Researcher: The target is a bacterial GntR family transcriptional regulator, possibly just one domain. The site is mostly helical, and the binder is a nanobody, numbered sequentially along its chain.

Target: MKLMQNSGVPIYQQIADSFKTDILAGRYEQGEFLPSIRGLAKDLKISVITTMKAYEQLADEGLITAAQGKGFYVNAQDSEMIKEQHLRKVEESLTDAIAAAEVAGISNDELKGMLEALLEVDK

Starting nanobody: QLQLVESGGGLVQAGGSLRLSCTASGSIDPAGWFRQGPGKEREFVASIGRSGGITYYVDSVKGRFTISRDNAKNTLYLQMNSLKSEDTAVYYCAAGELDDPLDELHWGKGTRVTVSS

Co-folded model of the target and the binder:
């Protein structure tokens, strides 16, 4: 994961959001352990206590569970939580595109046309 | 600005106990203890979640040290038992201000612990 010091988003929140996205996308199996707090802090070159705050937030949201002396493992995912996460990601991307279009002077009709063209791309 | 003041350090015989305190000027999260031994880099010792239910310790202190907190007093504690000469260090409290959008860690000036054999 890539951390941004000047993004206006706290480092612990960026870590938590990245793991939440990965967990809800199915990149971790139920019962799979996340990286150790010390290992992750070393790899990201940040404080152990900042890393722990991120994992505590994930645990408070029900995404992971602390196993005393073993680390944090991924819980079974709620299907409504998965749907909500994907909808939020779609909204975020569209908001970013709208903001960029405003800066570029792209009209709403032009933006809709761009989206329609992209949707026609066979992927 | 968040201020952190450590206390409770001192000279103690090997096998003895000390209790360190860190008083904060406001609510803190995250919170933990670090230490720096002679000629060594500062190392993590223990951390505790805001509710006090989740703790994490470096392996060398597990079973000997206990971190705790009193949120009503904005105070962080480290109970150190079965002290060894290797525990000799300056102990630092480190914490973030609760709900700080800058995610900035603040450090105390440290309290010295000397363990004599």
């Amino acid at each position: 994961m890539k951390l941004m010091q000047n993004s206006g988003v706290p480092i612990y929140q960026q870590i938590a959001d990245s793991f939440k996205t990965d967990i809800l996308a199915g990149r971790y199996e139920q019962g799979e352990f996340l990286p150790s707090i010390r290992g992750l802090a070393k790899d990201l070159k940040i404080s152990v206590i900042t890393t722990m705050k991120a994992y505590e937030q994930l645990a408070d949201e029900g995404l992971i569970t602390a196993a005393q002396g073993k680390g944090f493992y991924v819980n079974a995912q709620d299907s409504e939580m998965i749907k909500e996460q994907h909808l939020r990601k779609v909204e975020e991307s569209l908001t970013d595109a709208i903001a960029a279009a405003e800066v570029a002077g792209i009209s709403n009709d032009e933006l809709k046309g761009m989206l329609e063209a992209l949707l026609e791309v066979d992927k | 600005q968040l201020q952190l003041v450590e206390s409770g350090g001192g000279l103690v015989q090997a096998g003895g106990s000390l209790r360190l305190s860190c008083t904060a000027s406001g609510s803190i999260d995250p919170a933990g203890w670090f230490r720096q031994g002679p000629g060594k880099e500062r190392e993590f010792v223990a951390s505790i979640g805001r509710s006090g239910g989740i703790t994490y310790y470096v392996d060398s202190v597990k079973g000997r040290f206990t971190i705790s907190r009193d949120n009503a007093k904005n105070t962080l504690y480290l109970q150190m038992n079965s002290l060894k000469s290797e525990d000799t260090a300056v102990y630092y409290c480190a914490a973030g201000e609760l709900d700080d959008p800058l995610d900035e860690l603040h450090w105390g000036k440290g309290t010295r612990v000397t363990v004599s054999s």

Modeller: All structures and outcomes here are computed, so they are plausible but unmeasured.

Researcher: What does mutating binder arginine 50 to histidine do?

Modeller: Predicted binding is essentially unchanged, so we keep Arg50. Its hydrogen bond to target Glu56 uses the backbone, which may explain the tolerance, though the mutant's placement is uncertain.

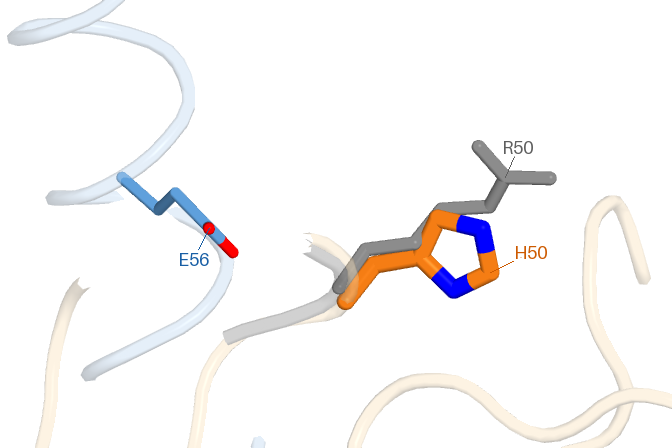
Binder arginine 50 to histidine near target Glu56, with the old side chain gray, the new orange and the target blue. The close-ups each come from a single predicted structure, whose polar contacts are dashed; the text goes by what most predictions agree on, which may be fewer bonds.

Researcher: And binder tyrosine 56 to tryptophan?

Modeller: Predicted affinity falls. Tyr56 rests against target Ile37 and Val48. The larger ring may not fit, but this candidate has no reliable pose to inspect.

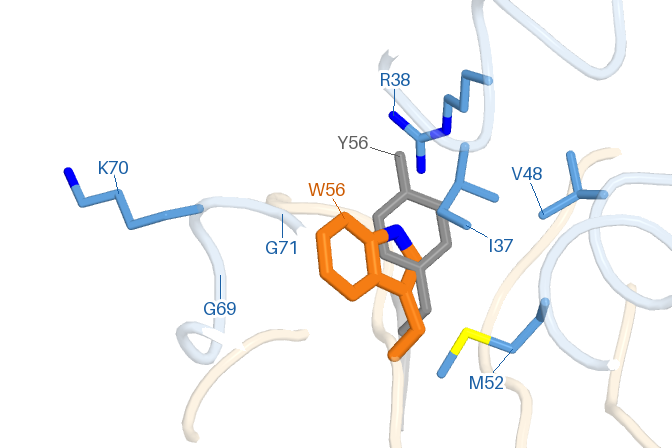
Binder tyrosine 56 to tryptophan, with target Ile37, Arg38 and Val48.

Researcher: What about binder serine 47 to aspartate?

Modeller: It is predicted to be deleterious. Ser47 touches target Ile49, a hydrophobic neighbour that probably suits a charge poorly. The new contacts are uncertain.

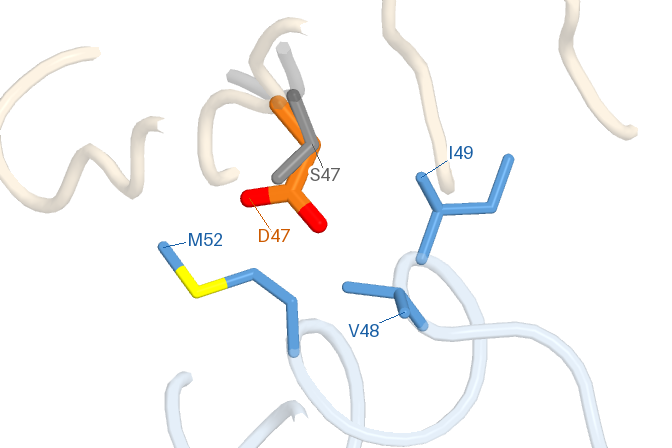
Binder serine 47 to aspartate, with target Val48, Ile49 and Met52.

Researcher: Binder alanine 31 to tyrosine?

Modeller: Predicted binding is weaker. Ala31 only grazes target Ile49, and the tyrosine cannot be placed confidently. There may be little room for a ring.

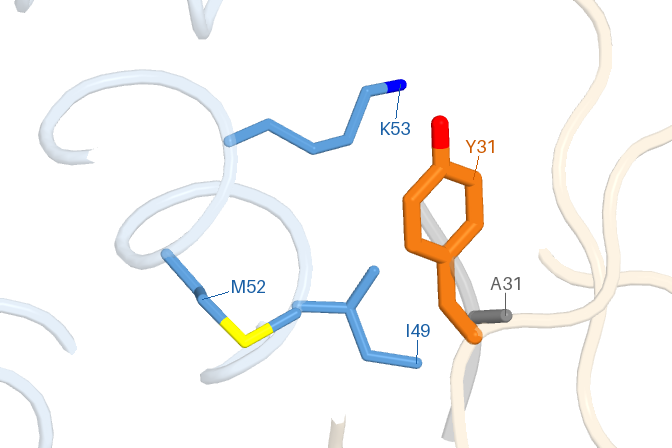
Binder alanine 31 to tyrosine, with target Ile49, Met52 and Lys53.

Researcher: How does binder aspartate 29 to serine fare?

Modeller: It is predicted to be neutral, and Asp29 stays. Aspartate forms a salt bridge with target Lys53 but sits near the negative target Glu56, so losing attraction and repulsion together might cancel out. The serine's position is unclear.

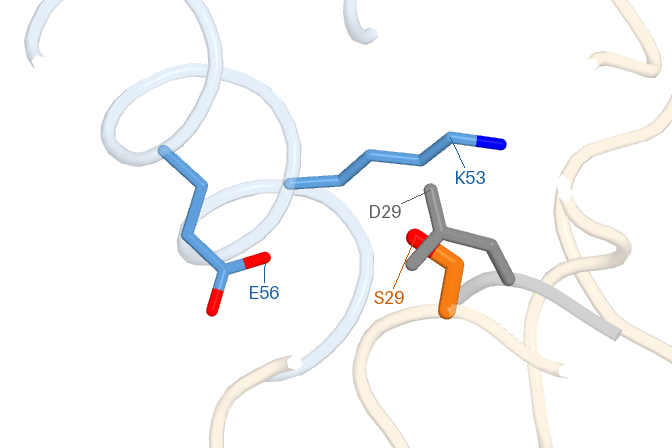
Binder aspartate 29 to serine, with target Lys53 and Glu56.

Researcher: Suppose binder glycine 49 to methionine comes with serine 51 to lysine.

Modeller: Predicted binding is reduced. Both original residues brush target Glu56, and Gly49 also skims target Met52. With no dependable structure, neither mutation can be singled out.

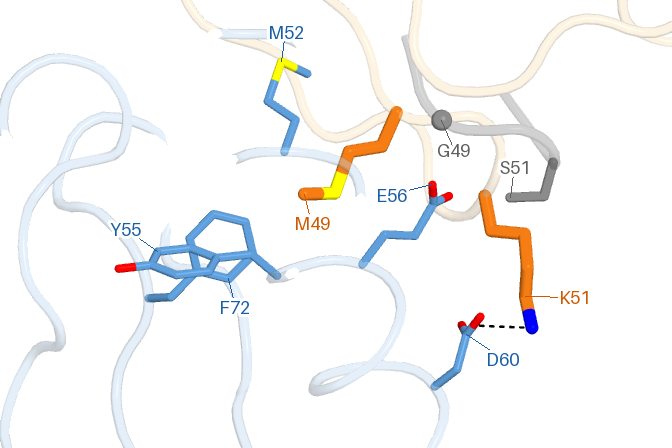
Binder glycine 49 to methionine and serine 51 to lysine, with target Met52 and Glu56.

Researcher: And binder glycine 49 to leucine with tyrosine 56 to tryptophan?

Modeller: The pair is predicted to weaken binding. It adds bulk near target Met52, Ile37 and Val48, and the resulting pose is doubtful. Tryptophan was unfavourable alone, so leucine's effect is unknown.

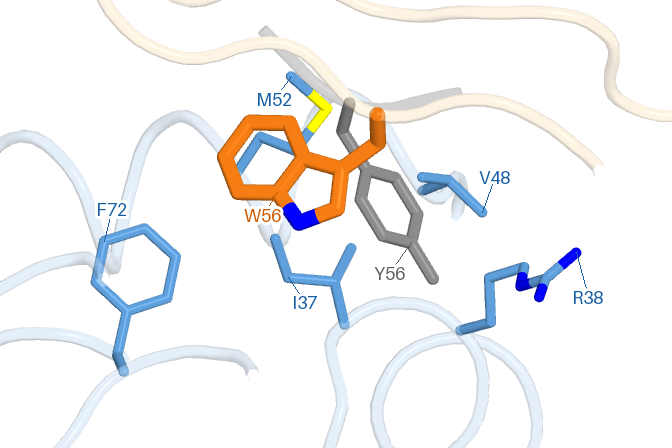
Binder tyrosine 56 to tryptophan, with target Ile37, Val48 and Met52.

Researcher: What about binder tyrosine 56 to aspartate?

Modeller: Predicted affinity rises, and this becomes the working design. Packing against target Ile37 and Val48 gives way to a salt bridge with target Arg38, suggesting that charge pairing is worth more here than a ring. Binder Phe44 also meets Arg38, binder Pro30 shifts from target Ile49 to Met52, and binder Asp29 loses its backbone hydrogen bond to target Lys53 and its closeness to Glu56.

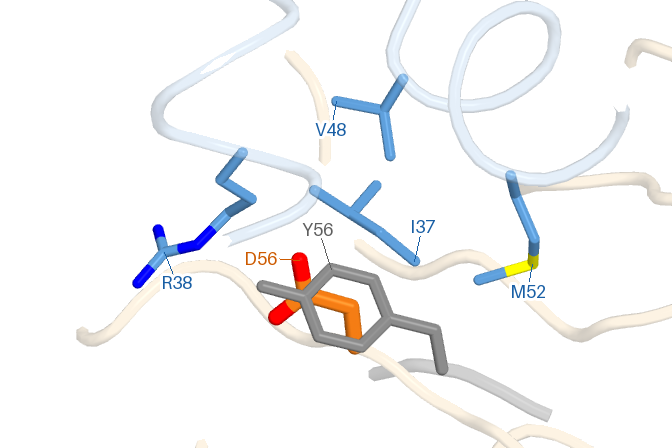
Binder tyrosine 56 to aspartate, with target Ile37, Arg38 and Val48.

Researcher: Binder proline 101 to threonine?

Modeller: Predicted affinity holds about level, so the mutation is set aside. Threonine sits more closely against target Pro10, but binder Asp103 loses its packing with target Tyr12 and a salt bridge to target Lys53, perhaps offsetting that.

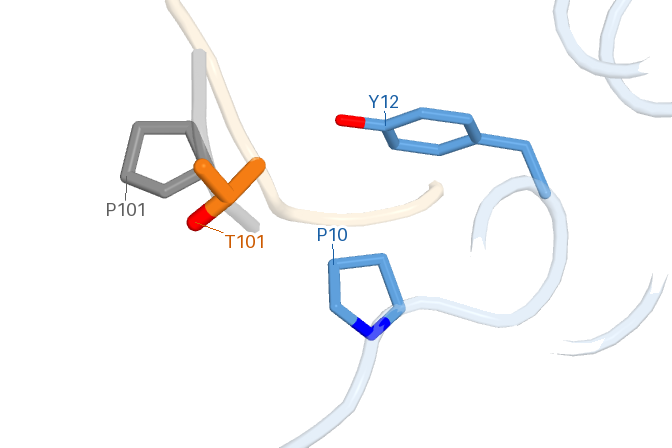
Binder proline 101 to threonine, with target Pro10 and Tyr12.

Researcher: What happens with binder serine 47 to glycine?

Modeller: Predicted binding is stronger, and Gly47 joins the working design. Serine leaned on target Met52, whereas glycine only brushes it and Ile49. Binder Tyr57 gains a backbone hydrogen bond to target Arg38, so removing the side chain may let the surfaces settle together.

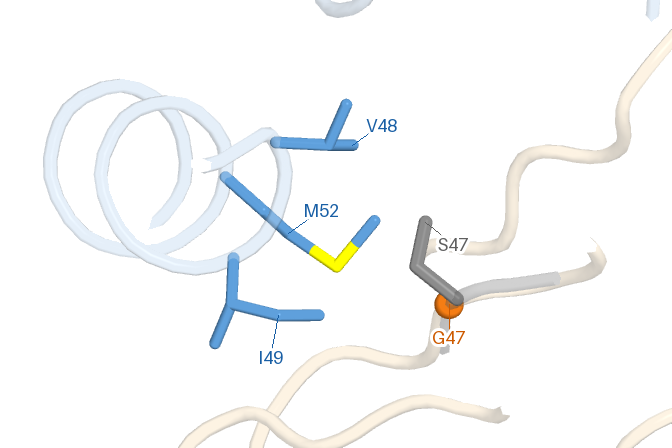
Binder serine 47 to glycine, with target Val48, Ile49 and Met52.

Researcher: Take binder aspartate 29 to phenylalanine plus glycine 53 to isoleucine.

Modeller: Together they are predicted to be deleterious. Neither new residue holds a steady target contact, and the salt bridge to target Lys53 disappears, although binder Ile54 gains contact with target Met52. Either mutation could be responsible.

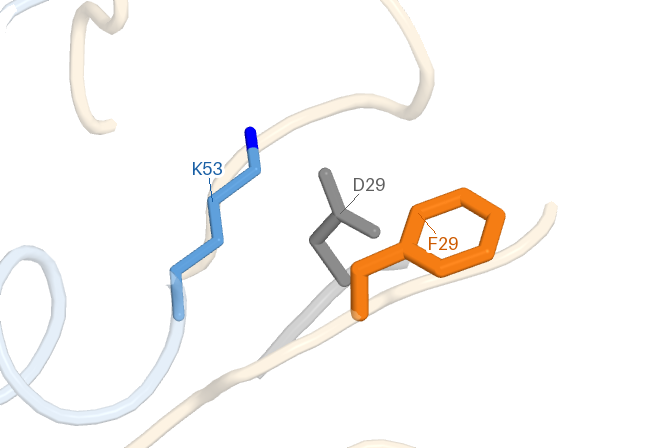
Binder aspartate 29 to phenylalanine, with target Lys53.

Researcher: And binder proline 30 to alanine with proline 101 to threonine?

Modeller: Predicted binding is improved, and both carry forward. Ala30 keeps the contact with target Lys53 but leaves Met52, while Thr101, like the proline, only grazes target Pro10. Binder Asp103 gains packing with target Ile11, losing that with Tyr12 and its Lys53 salt bridge, and binder Asp29 again nears target Glu56. Threonine alone was neutral in an earlier design, which hints at alanine or the combination, but the contacts do not clearly explain the gain.

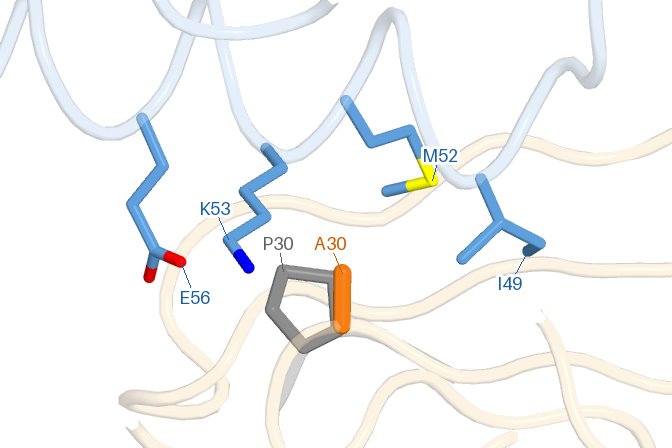
Binder proline 30 to alanine, with target Met52 and Lys53.

Researcher: How about binder alanine 30 to leucine and alanine 31 to leucine?

Modeller: Predicted affinity falls sharply. Leu30 reaches target Ile49 and Met52 as well as Lys53, while Leu31 still only skims Ile49. Binder Asp103 and Leu105 pick up target Ser47, and Asp103 stops packing against target Ile11. The added bulk may displace the binder despite making new contacts.

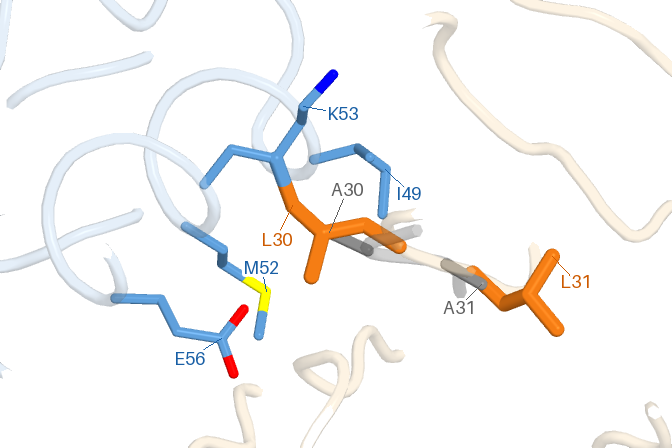
Binder alanine 30 to leucine and alanine 31 to leucine, with target Ile49, Met52 and Lys53.

Researcher: Binder aspartate 29 to tyrosine?

Modeller: That is predicted to weaken binding. Tyrosine still touches target Lys53 but cannot form the salt bridge. Since serine was tolerated in the starting design, ring bulk may matter as well as lost charge.

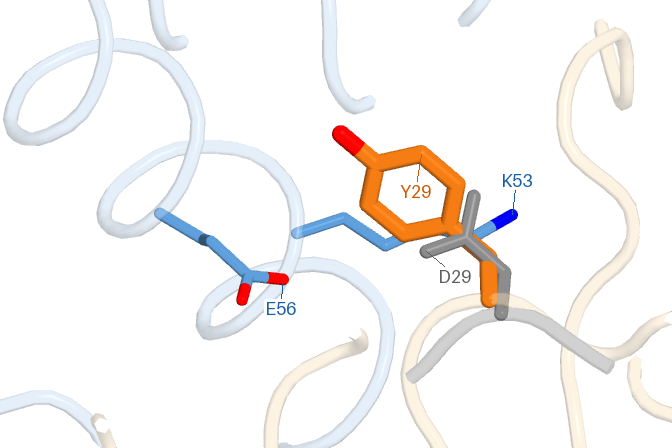
Binder aspartate 29 to tyrosine, with target Lys53 and Glu56.

Researcher: What of binder glycine 47 to arginine with aspartate 56 to glutamate?

Modeller: Predicted binding is far weaker, and no trustworthy pose emerges. Arginine could crowd target Ile49 and Met52, or the longer glutamate could disturb the pairing with target Arg38. This candidate cannot separate the two.

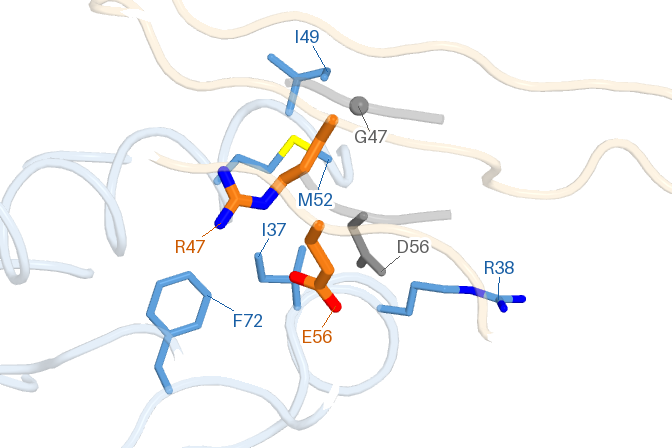
Binder glycine 47 to arginine and aspartate 56 to glutamate, with target Arg38, Ile49 and Met52.

Researcher: And binder glycine 96 to leucine with leucine 98 to alanine?

Modeller: The pair is predicted to strengthen binding, and both enter the working design. Neither position had a steady target contact. Leu96 now lies against target Ile49 and Lys53, while Ala98 still has none. Added hydrophobic packing is a plausible cause, though neither mutation appears alone.

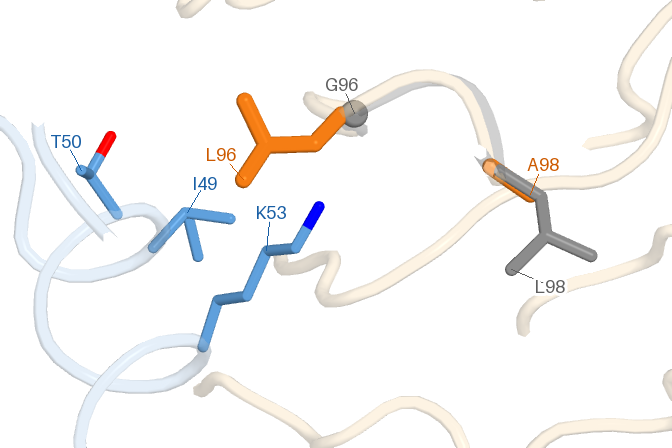
Binder glycine 96 to leucine and leucine 98 to alanine, with target Ile49, Thr50 and Lys53.

Researcher: Which design is best overall?

Modeller: The one carrying Ala30, Gly47, Asp56, Leu96, Ala98 and Thr101. Its predicted binding is far stronger than the starting nanobody's, and its interface is modelled with confidence.

Final nanobody: QLQLVESGGGLVQAGGSLRLSCTASGSIDAAGWFRQGPGKEREFVAGIGRSGGITDYVDSVKGRFTISRDNAKNTLYLQMNSLKSEDTAVYYCAALEADDTLDELHWGKGTRVTVSS

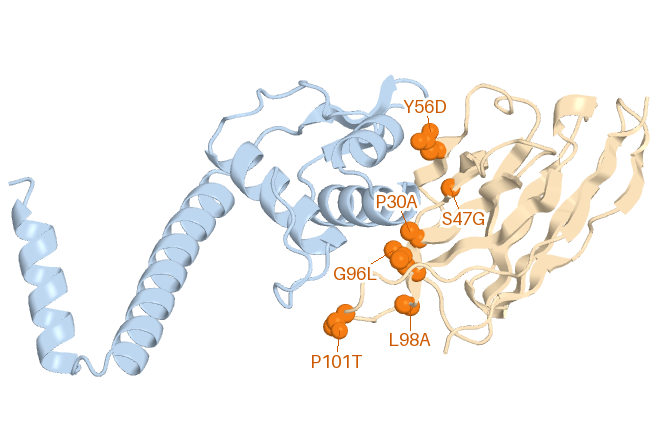
The final complex, with the target pale blue, the binder pale orange and side chains that differ from the start as orange spheres.

Researcher: So what does this target want from a binder?

Modeller: The predictions favour hydrophobic packing flanked by polar contacts. Binder Phe34, Leu96 and Leu105 cover target Ile49, binder Phe44 meets target Val48 and Arg38, and binder Ile54 meets target Phe72. Target Arg38 pairs with binder Asp56 and Asp59, and target Lys53 with binder Asp29. Binder Arg50 and Ser51 hydrogen-bond to target Glu56, and binder Asp103 to the backbone of target Ile11 and Tyr12.

At the mutated binder positions, they favour a short acid at 56 and glycine at 47, and, less certainly, a small residue at 30 and an aliphatic one at 96. They disfavour aromatic rings at 29, 31 and 56 and charge at 47. Paired mutations also suggest avoiding bulk at 30 and 49.